The target is a YdhG-like domain-containing protein from Pseudoxanthomonas.

Target sequence: MVARGASAAGSGDDVAAFMANCTHPLLAVIEALRVQLKALDPTVGEAIKWNAPSFHTREHFATLHLRDPSVVQLILHRGAKARADALHVDDPESLLTWLGPERATLKFVTLAELQARQLALNAVLRQWIAQV

Starting binder sequence: QLSADEQQELMMELFDIKDIVNALFQEEFKRLKEEEGLSDKQAEERLSSSMEIFSDIFEILMEEVDQ

Co-folded model of the target and the binder:
């Protein structure tokens, strides 16, 4: 892959380029989170959106927000389409910080933190993607 | 042209707007069922054109930010 025209080969190349140039101090956490999201379900894809890795099924539902170098933040959302059905998510471990009724954040600083929360995170994410 | 930080912050702002608009659609959906007696399908059909128009507009705006 050399020229931008050849990047029509796919979003995987764009994500790889982003990660190769990423200077965020918490790269190990970012990489682990990306692996977990891609493993969540066979329908989950990854692309670069709004200058960060973003995950989708039918719609984008999770986008990294990497402006703060002290934390890896993942924004959960319901994509671009308007919806009349309300979102309901059981989050007994309170992983989510809600920004609105259909948008929340997750924050991780260490690999140990992410690993300790893996099952609870997957449970929240599976509920979320079922309602995108 | 937008910087990386600007793209991420505008994305957050556009989603704030979508949250507001979606809440209005959900409120109207509820009203159609409770006050006018429509079924879920009927209420969805009543709102579908407006929701589609907004979805198309929002998608365009998100693509512009993604530049």

All structures and outcomes here are predictions from a structural model, plausible but unverified by measurement.

## Step 1: F15→L

F15, on the binder's first helix, rests against target W50, H77, G79 and R103. Per the model, F15→L probably leaves recognition of the target intact. The starting sequence remains the reference, the best design so far, on which each step builds. Leucine keeps H77 and R103 but lets go of W50 and G79, suggesting that the aromatic ring is dispensable.

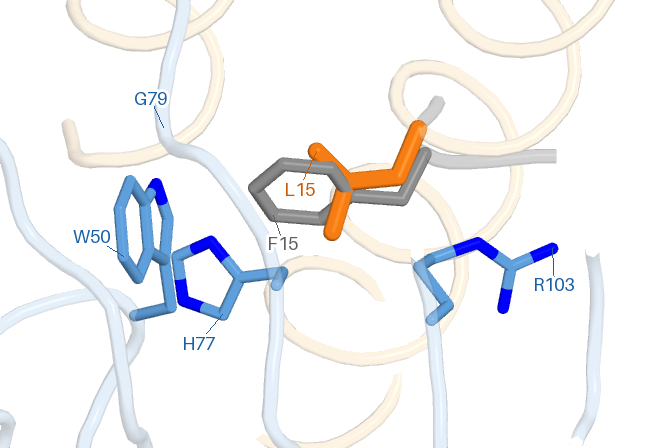
F15→L, with the old side chain gray, the new one orange, and target W50, H77, G79 and R103 blue. The close-ups each come from a single predicted structure, whose polar contacts are dashed; the description keeps to bonds found in a majority of the models.

## Step 2: E9→S, M11→L, M62→T

Binder E9 hydrogen-bonds to target H65 and forms a salt bridge with R67, while M11 and M62, one from each helix, lie against target W50. With all three mutated, predicted affinity falls below that of the reference, which stays. Serine loses both polar interactions, although leucine and threonine still meet W50. The lost charge pair is a plausible cause, but the three effects cannot be separated.

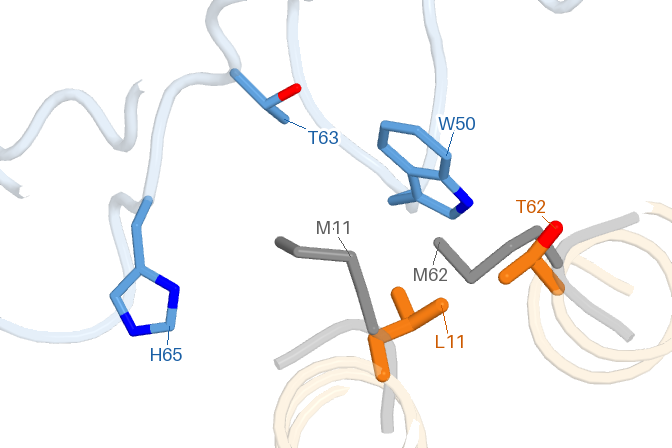
M11→L and M62→T beside target W50, T63 and H65.

## Step 3: M11→G

Binder M11, which leans on target W50, now changes alone. Upon M11→G, the complex is predicted to form less readily, and methionine stays. Glycine hardly reaches W50, and binder Q7 also loses contact with that ring. The tryptophan probably needs a nonpolar neighbour here, and glycine may also loosen the helix.

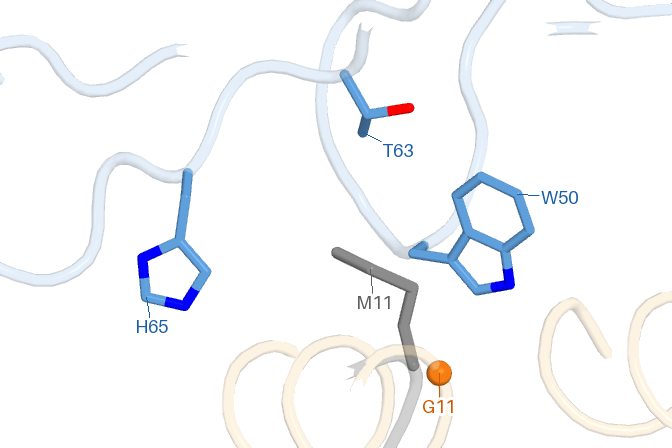
M11→G beside target W50, T63 and H65.

## Step 4: F29→E

Farther along the first helix, binder F29 covers target A84. In the F29→E variant, modelled recognition is poorer than in the reference, so the mutation is dropped. Glutamate only grazes A84, whose methyl group is presumably better served by a nonpolar ring than by a charge.

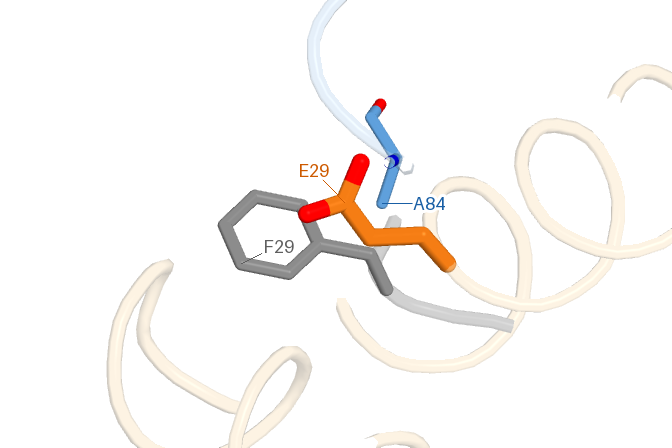
F29→E beside target A84.

## Step 5: F15→M

Binder F15, in contact with target W50, H77, G79 and R103, becomes methionine. According to the model, recognition is probably about unchanged, and the reference stands. Like leucine, methionine retains H77 and R103. A medium-sized hydrophobic side chain seems sufficient here.

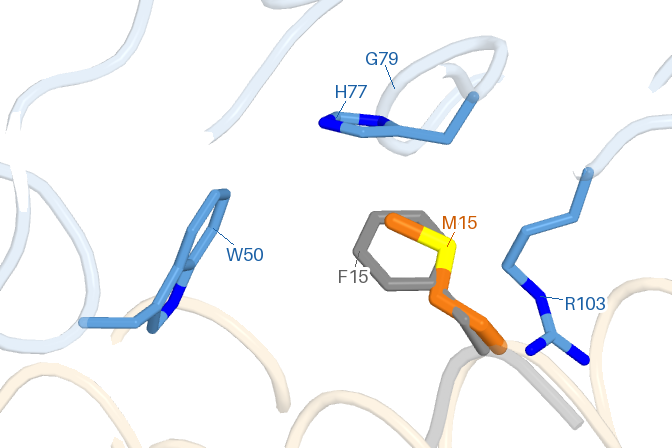
F15→M among target W50, H77, G79 and R103.

## Step 6: A4→G

Near the start of the first helix, binder A4 sits against target N51. For variant A4→G, predicted affinity rises, and this design becomes the reference. Glycine only brushes target W50 and N51, while distant binder Q26 gains a hydrogen bond to the backbone of target R83. Removing the methyl group may let the helix settle differently, but the local contacts do not explain the gain.

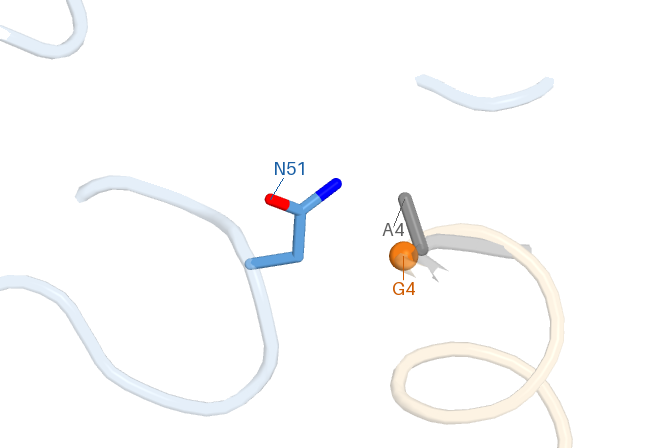
A4→G beside target N51.

## Step 7: Q67→Y

Q67, the binder's C-terminal residue, has no lasting contact with the target. Upon Q67→Y, the complex is expected to form far less readily, and glutamine stays. Tyrosine finds no steady partner either. Elsewhere, binder N22 loses target A82, and binder Q26 loses hydrogen bonds to the target backbone at R83 and D85. How a terminal mutation causes so large a drop is unclear.

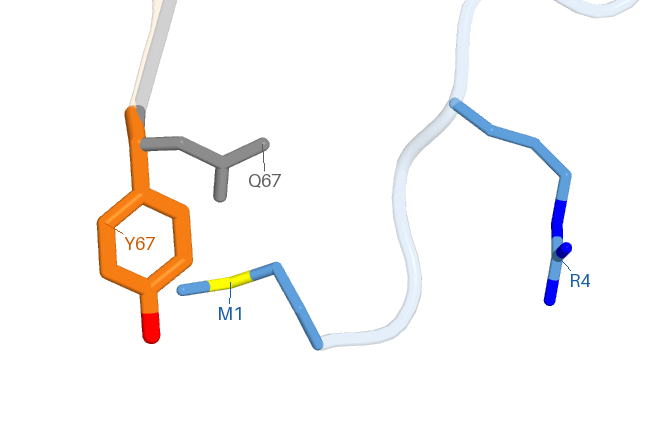
Q67→Y with target M1 and R4.

## Step 8: D16→A, D19→E, N22→D

Binder D16 and D19 both form salt bridges with target R103. Binder N22 lies against target A82 and R83, hydrogen-bonding to the R83 backbone and to E102. In this triple variant, predicted recognition is poorer than in the reference, which is kept.

E19 preserves its salt bridge, but A16 cannot, and D22 gives up the asparagine's bonds while placing a negative charge near E102. Binder K18 also loses its hydrogen bonds to the target backbone. Lost pairing and charge repulsion may both contribute, though neither is isolated.

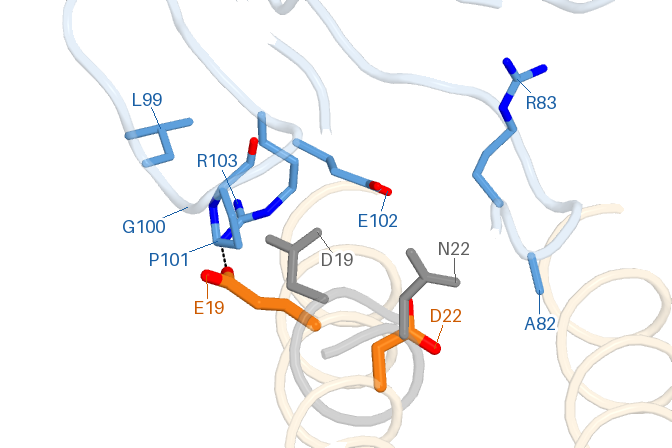
D19→E and N22→D near target A82, R83, P101, E102 and R103.

## Step 9: N22→Y, M51→V, E59→Y

All three binder residues meet one target loop: N22 at A82 and R83, M51 from A82 to A84, and E59 at A80. Per the model, mutating them together probably impairs recognition, so none is kept. Y59 still meets A80, but Y22 touches A82 without the old hydrogen bonds, and the shorter V51 scarcely reaches the loop. A looser hold on this loop is the likely shared cause.

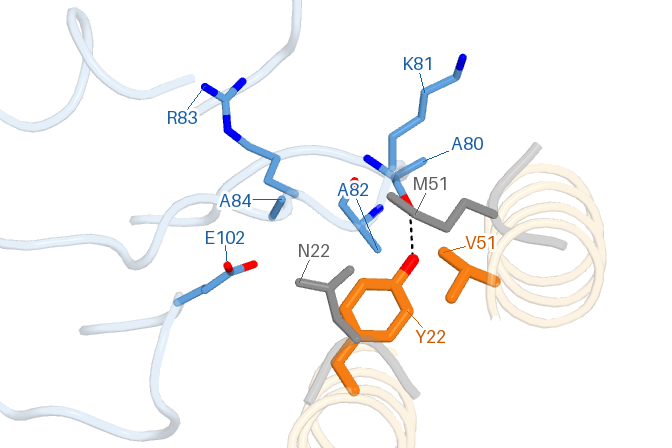
N22→Y and M51→V along target A80 to A84 and E102.

## Step 10: G4→S, F15→I, S55→W

Binder G4 skims target W50 and N51, and binder F15 contacts target H77, G79 and R103. Binder S55 sits against target K81 and hydrogen-bonds to the A82 backbone. For this variant, predicted affinity falls far below the reference, and it is discarded. The model cannot place the binder reliably, so the new contacts are unknown. Tryptophan may be too bulky for the serine's site, but the other mutations could also be responsible.

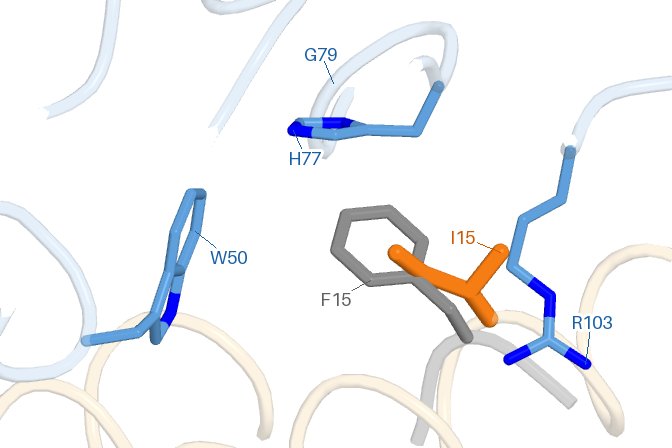
F15→I with target W50, H77, G79 and R103.

## Step 11: Q26→M

Binder Q26 touches target A84 and hydrogen-bonds to E102 and the backbone of R83 and D85. Upon Q26→M, the modelled complex forms less readily, leaving the reference in place. Methionine lies against A84 and E102 but makes none of those bonds. Since the two side chains are similar in length, the polar amide is probably what matters.

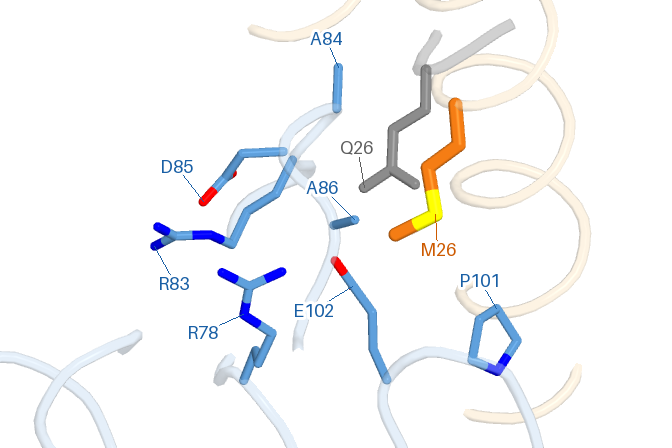
Q26→M near target R83, A84, D85 and E102.

## Step 12: E9→D, F15→L, D19→E

Binder E9 pairs with target R67 and binder D19 with target R103, while binder F15 rests on target H77, G79 and R103. In this variant, predicted recognition is improved, and it becomes the reference, with A4→G carried along.

D9 keeps the R67 salt bridge, and L15 keeps H77 and R103. The longer E19 holds its salt bridge and also lies along target P101 and E102. That extra reach may help, but no mutation can take sole credit: F15→L alone is about neutral in step 1, and D19→E is also part of the poorer variant in step 8.

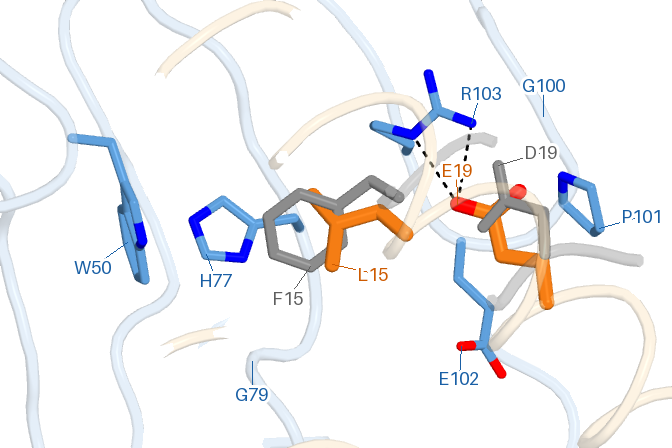
D19→E and F15→L near target H77, P101, E102 and R103.

## Step 13: Q8→E, E63→H, D66→E

Binder Q8 touches target W50 and H65 and hydrogen-bonds to the backbone of W50 and L64. Binder E63 and D66 form salt bridges with target K49, and D66 also bonds to the W50 backbone. Per the model, these mutations together probably impair recognition severely, and they are dropped.

No dependable binding arrangement emerges. Glutamate cannot donate hydrogen bonds as glutamine does, histidine removes a negative partner for K49, and a longer acid at 66 may fit poorly. Any of these could contribute.

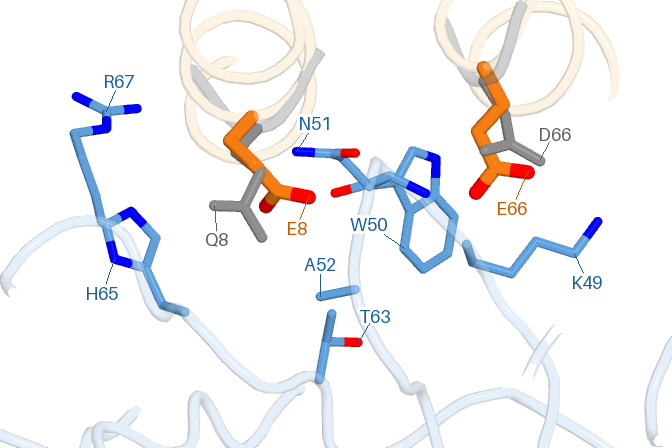
Q8→E and D66→E, laid onto the reference's pose, near target K49, W50, H65 and R67.

## Step 14: M51→Q

On the second helix, binder M51 spans target A82, R83 and A84. For variant M51→Q, computed affinity drops sharply relative to the reference, so methionine stays. Glutamine makes only glancing contact with A84. Together with the poor reach of valine in step 9, this suggests that the site needs both length and nonpolar character.

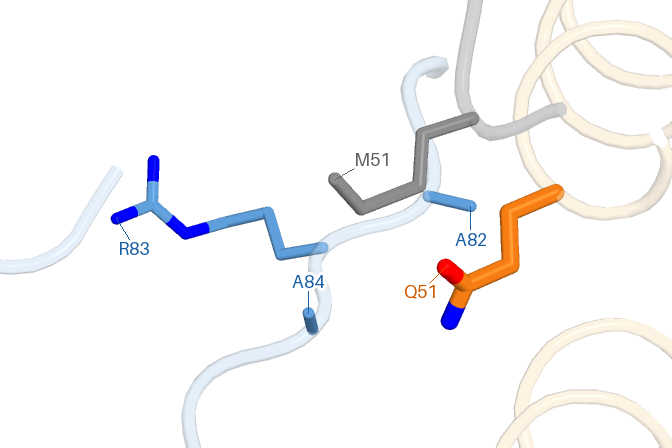
M51→Q beside target A82, R83 and A84.

## Step 15: N22→D

Binder N22 nestles against target A82, R83 and E102, hydrogen-bonding to the R83 backbone and to E102. Upon N22→D, the complex is predicted to form about as readily, and the reference is unchanged. Aspartate keeps the packing and the backbone bond, but faces E102 with a like charge. The bond to E102 thus appears dispensable here, and N22→D need not be the cause of the decline in step 8, where its neighbours differ.

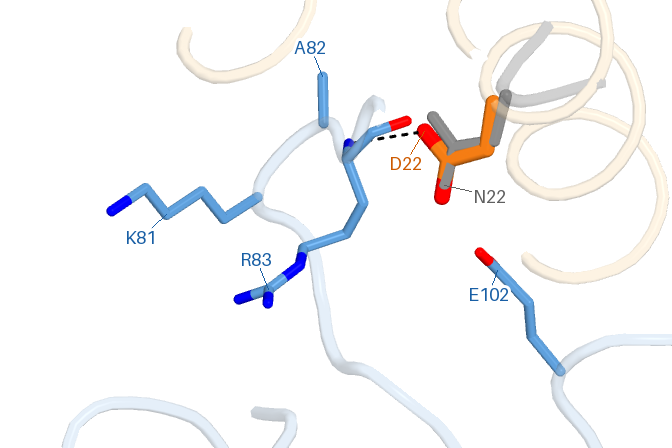
N22→D beside target K81, A82, R83 and E102.

## Step 16: E44→Y

Binder E44, on the second helix, has no consistent target partner. In the E44→Y variant, predicted recognition is about equal to that of the reference, which is retained. Tyrosine reaches target A84, but may add little because binder F25, Q26, F29 and M51 already surround it.

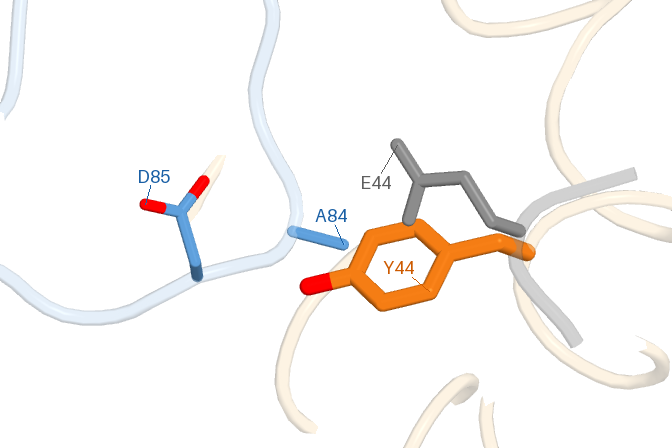
E44→Y near target A84 and D85.

## Step 17: D5→N, K18→P, E63→D

Binder D5 forms a salt bridge and a backbone hydrogen bond with target R67, and binder E63 pairs with target K49. Binder K18 lies on target G79 and A80, bonds to the G79 backbone and pairs with E102. The model indicates that these mutations probably weaken recognition greatly, and none is kept.

N5 merely touches R67, P18 hardly reaches E102, and D63 has no stable contact. Proline may also distort the first helix, although its effect cannot be separated from the lost salt bridges.

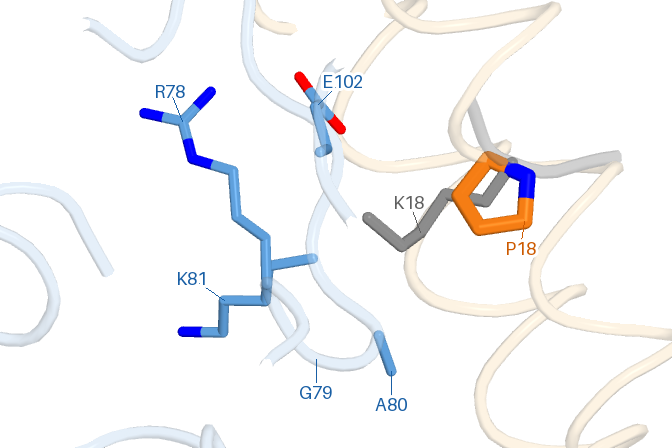
K18→P near target G79, A80, K81 and E102.

## The resulting design

The best design overall comes from step 12. It carries A4→G, E9→D, F15→L and D19→E, and is predicted to recognise the target far better than the starting binder, through a confidently modelled interface.

Final binder sequence: QLSGDEQQDLMMELLDIKEIVNALFQEEFKRLKEEEGLSDKQAEERLSSSMEIFSDIFEILMEEVDQ

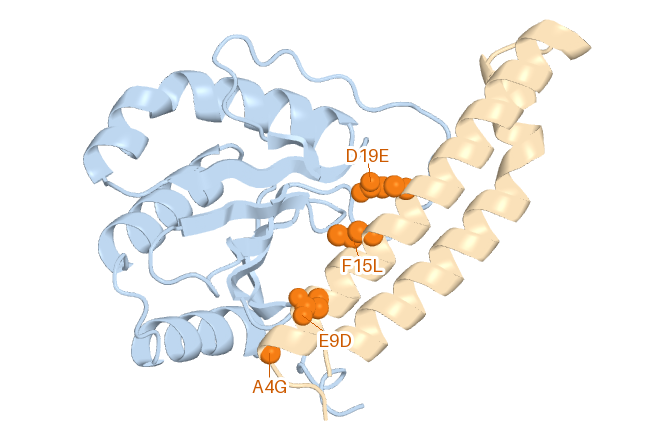
The whole final complex, with the target pale blue, the binder pale orange and the side chains that differ from the start as orange spheres.

## What this target wants

The predictions favor nonpolar cover at two target sites. W50 is met by binder M11 and M62, and the loop from A80 to A84 by binder F25, F29, M51 and F58. Single mutations support a substantial hydrophobic side chain at 11, at 29 and especially at 51. Between these sites, binder position 15 accepts phenylalanine, leucine or methionine, while at the edge, position 4 does better with glycine than alanine.

The favored design also sets acids opposite the target's positive charges: binder D5 and D9 at R67, D16 and E19 at R103, and E63 and D66 at K49. Binder Q8, K18, N22 and S55 hydrogen-bond to the target backbone, with aspartate tolerated at 22. Most of these polar positions change only in combination, so their individual weights are uncertain, but glutamine is preferred to methionine at 26 on its own.

The predictions argue against removing the side chain at 11, placing a charge at 29 or a polar amide at 51, and, for unclear reasons, putting tyrosine at 67. More tentatively, they disfavor proline at 18, bulk at 55, an acid at 8 and the loss of the binder's salt bridges.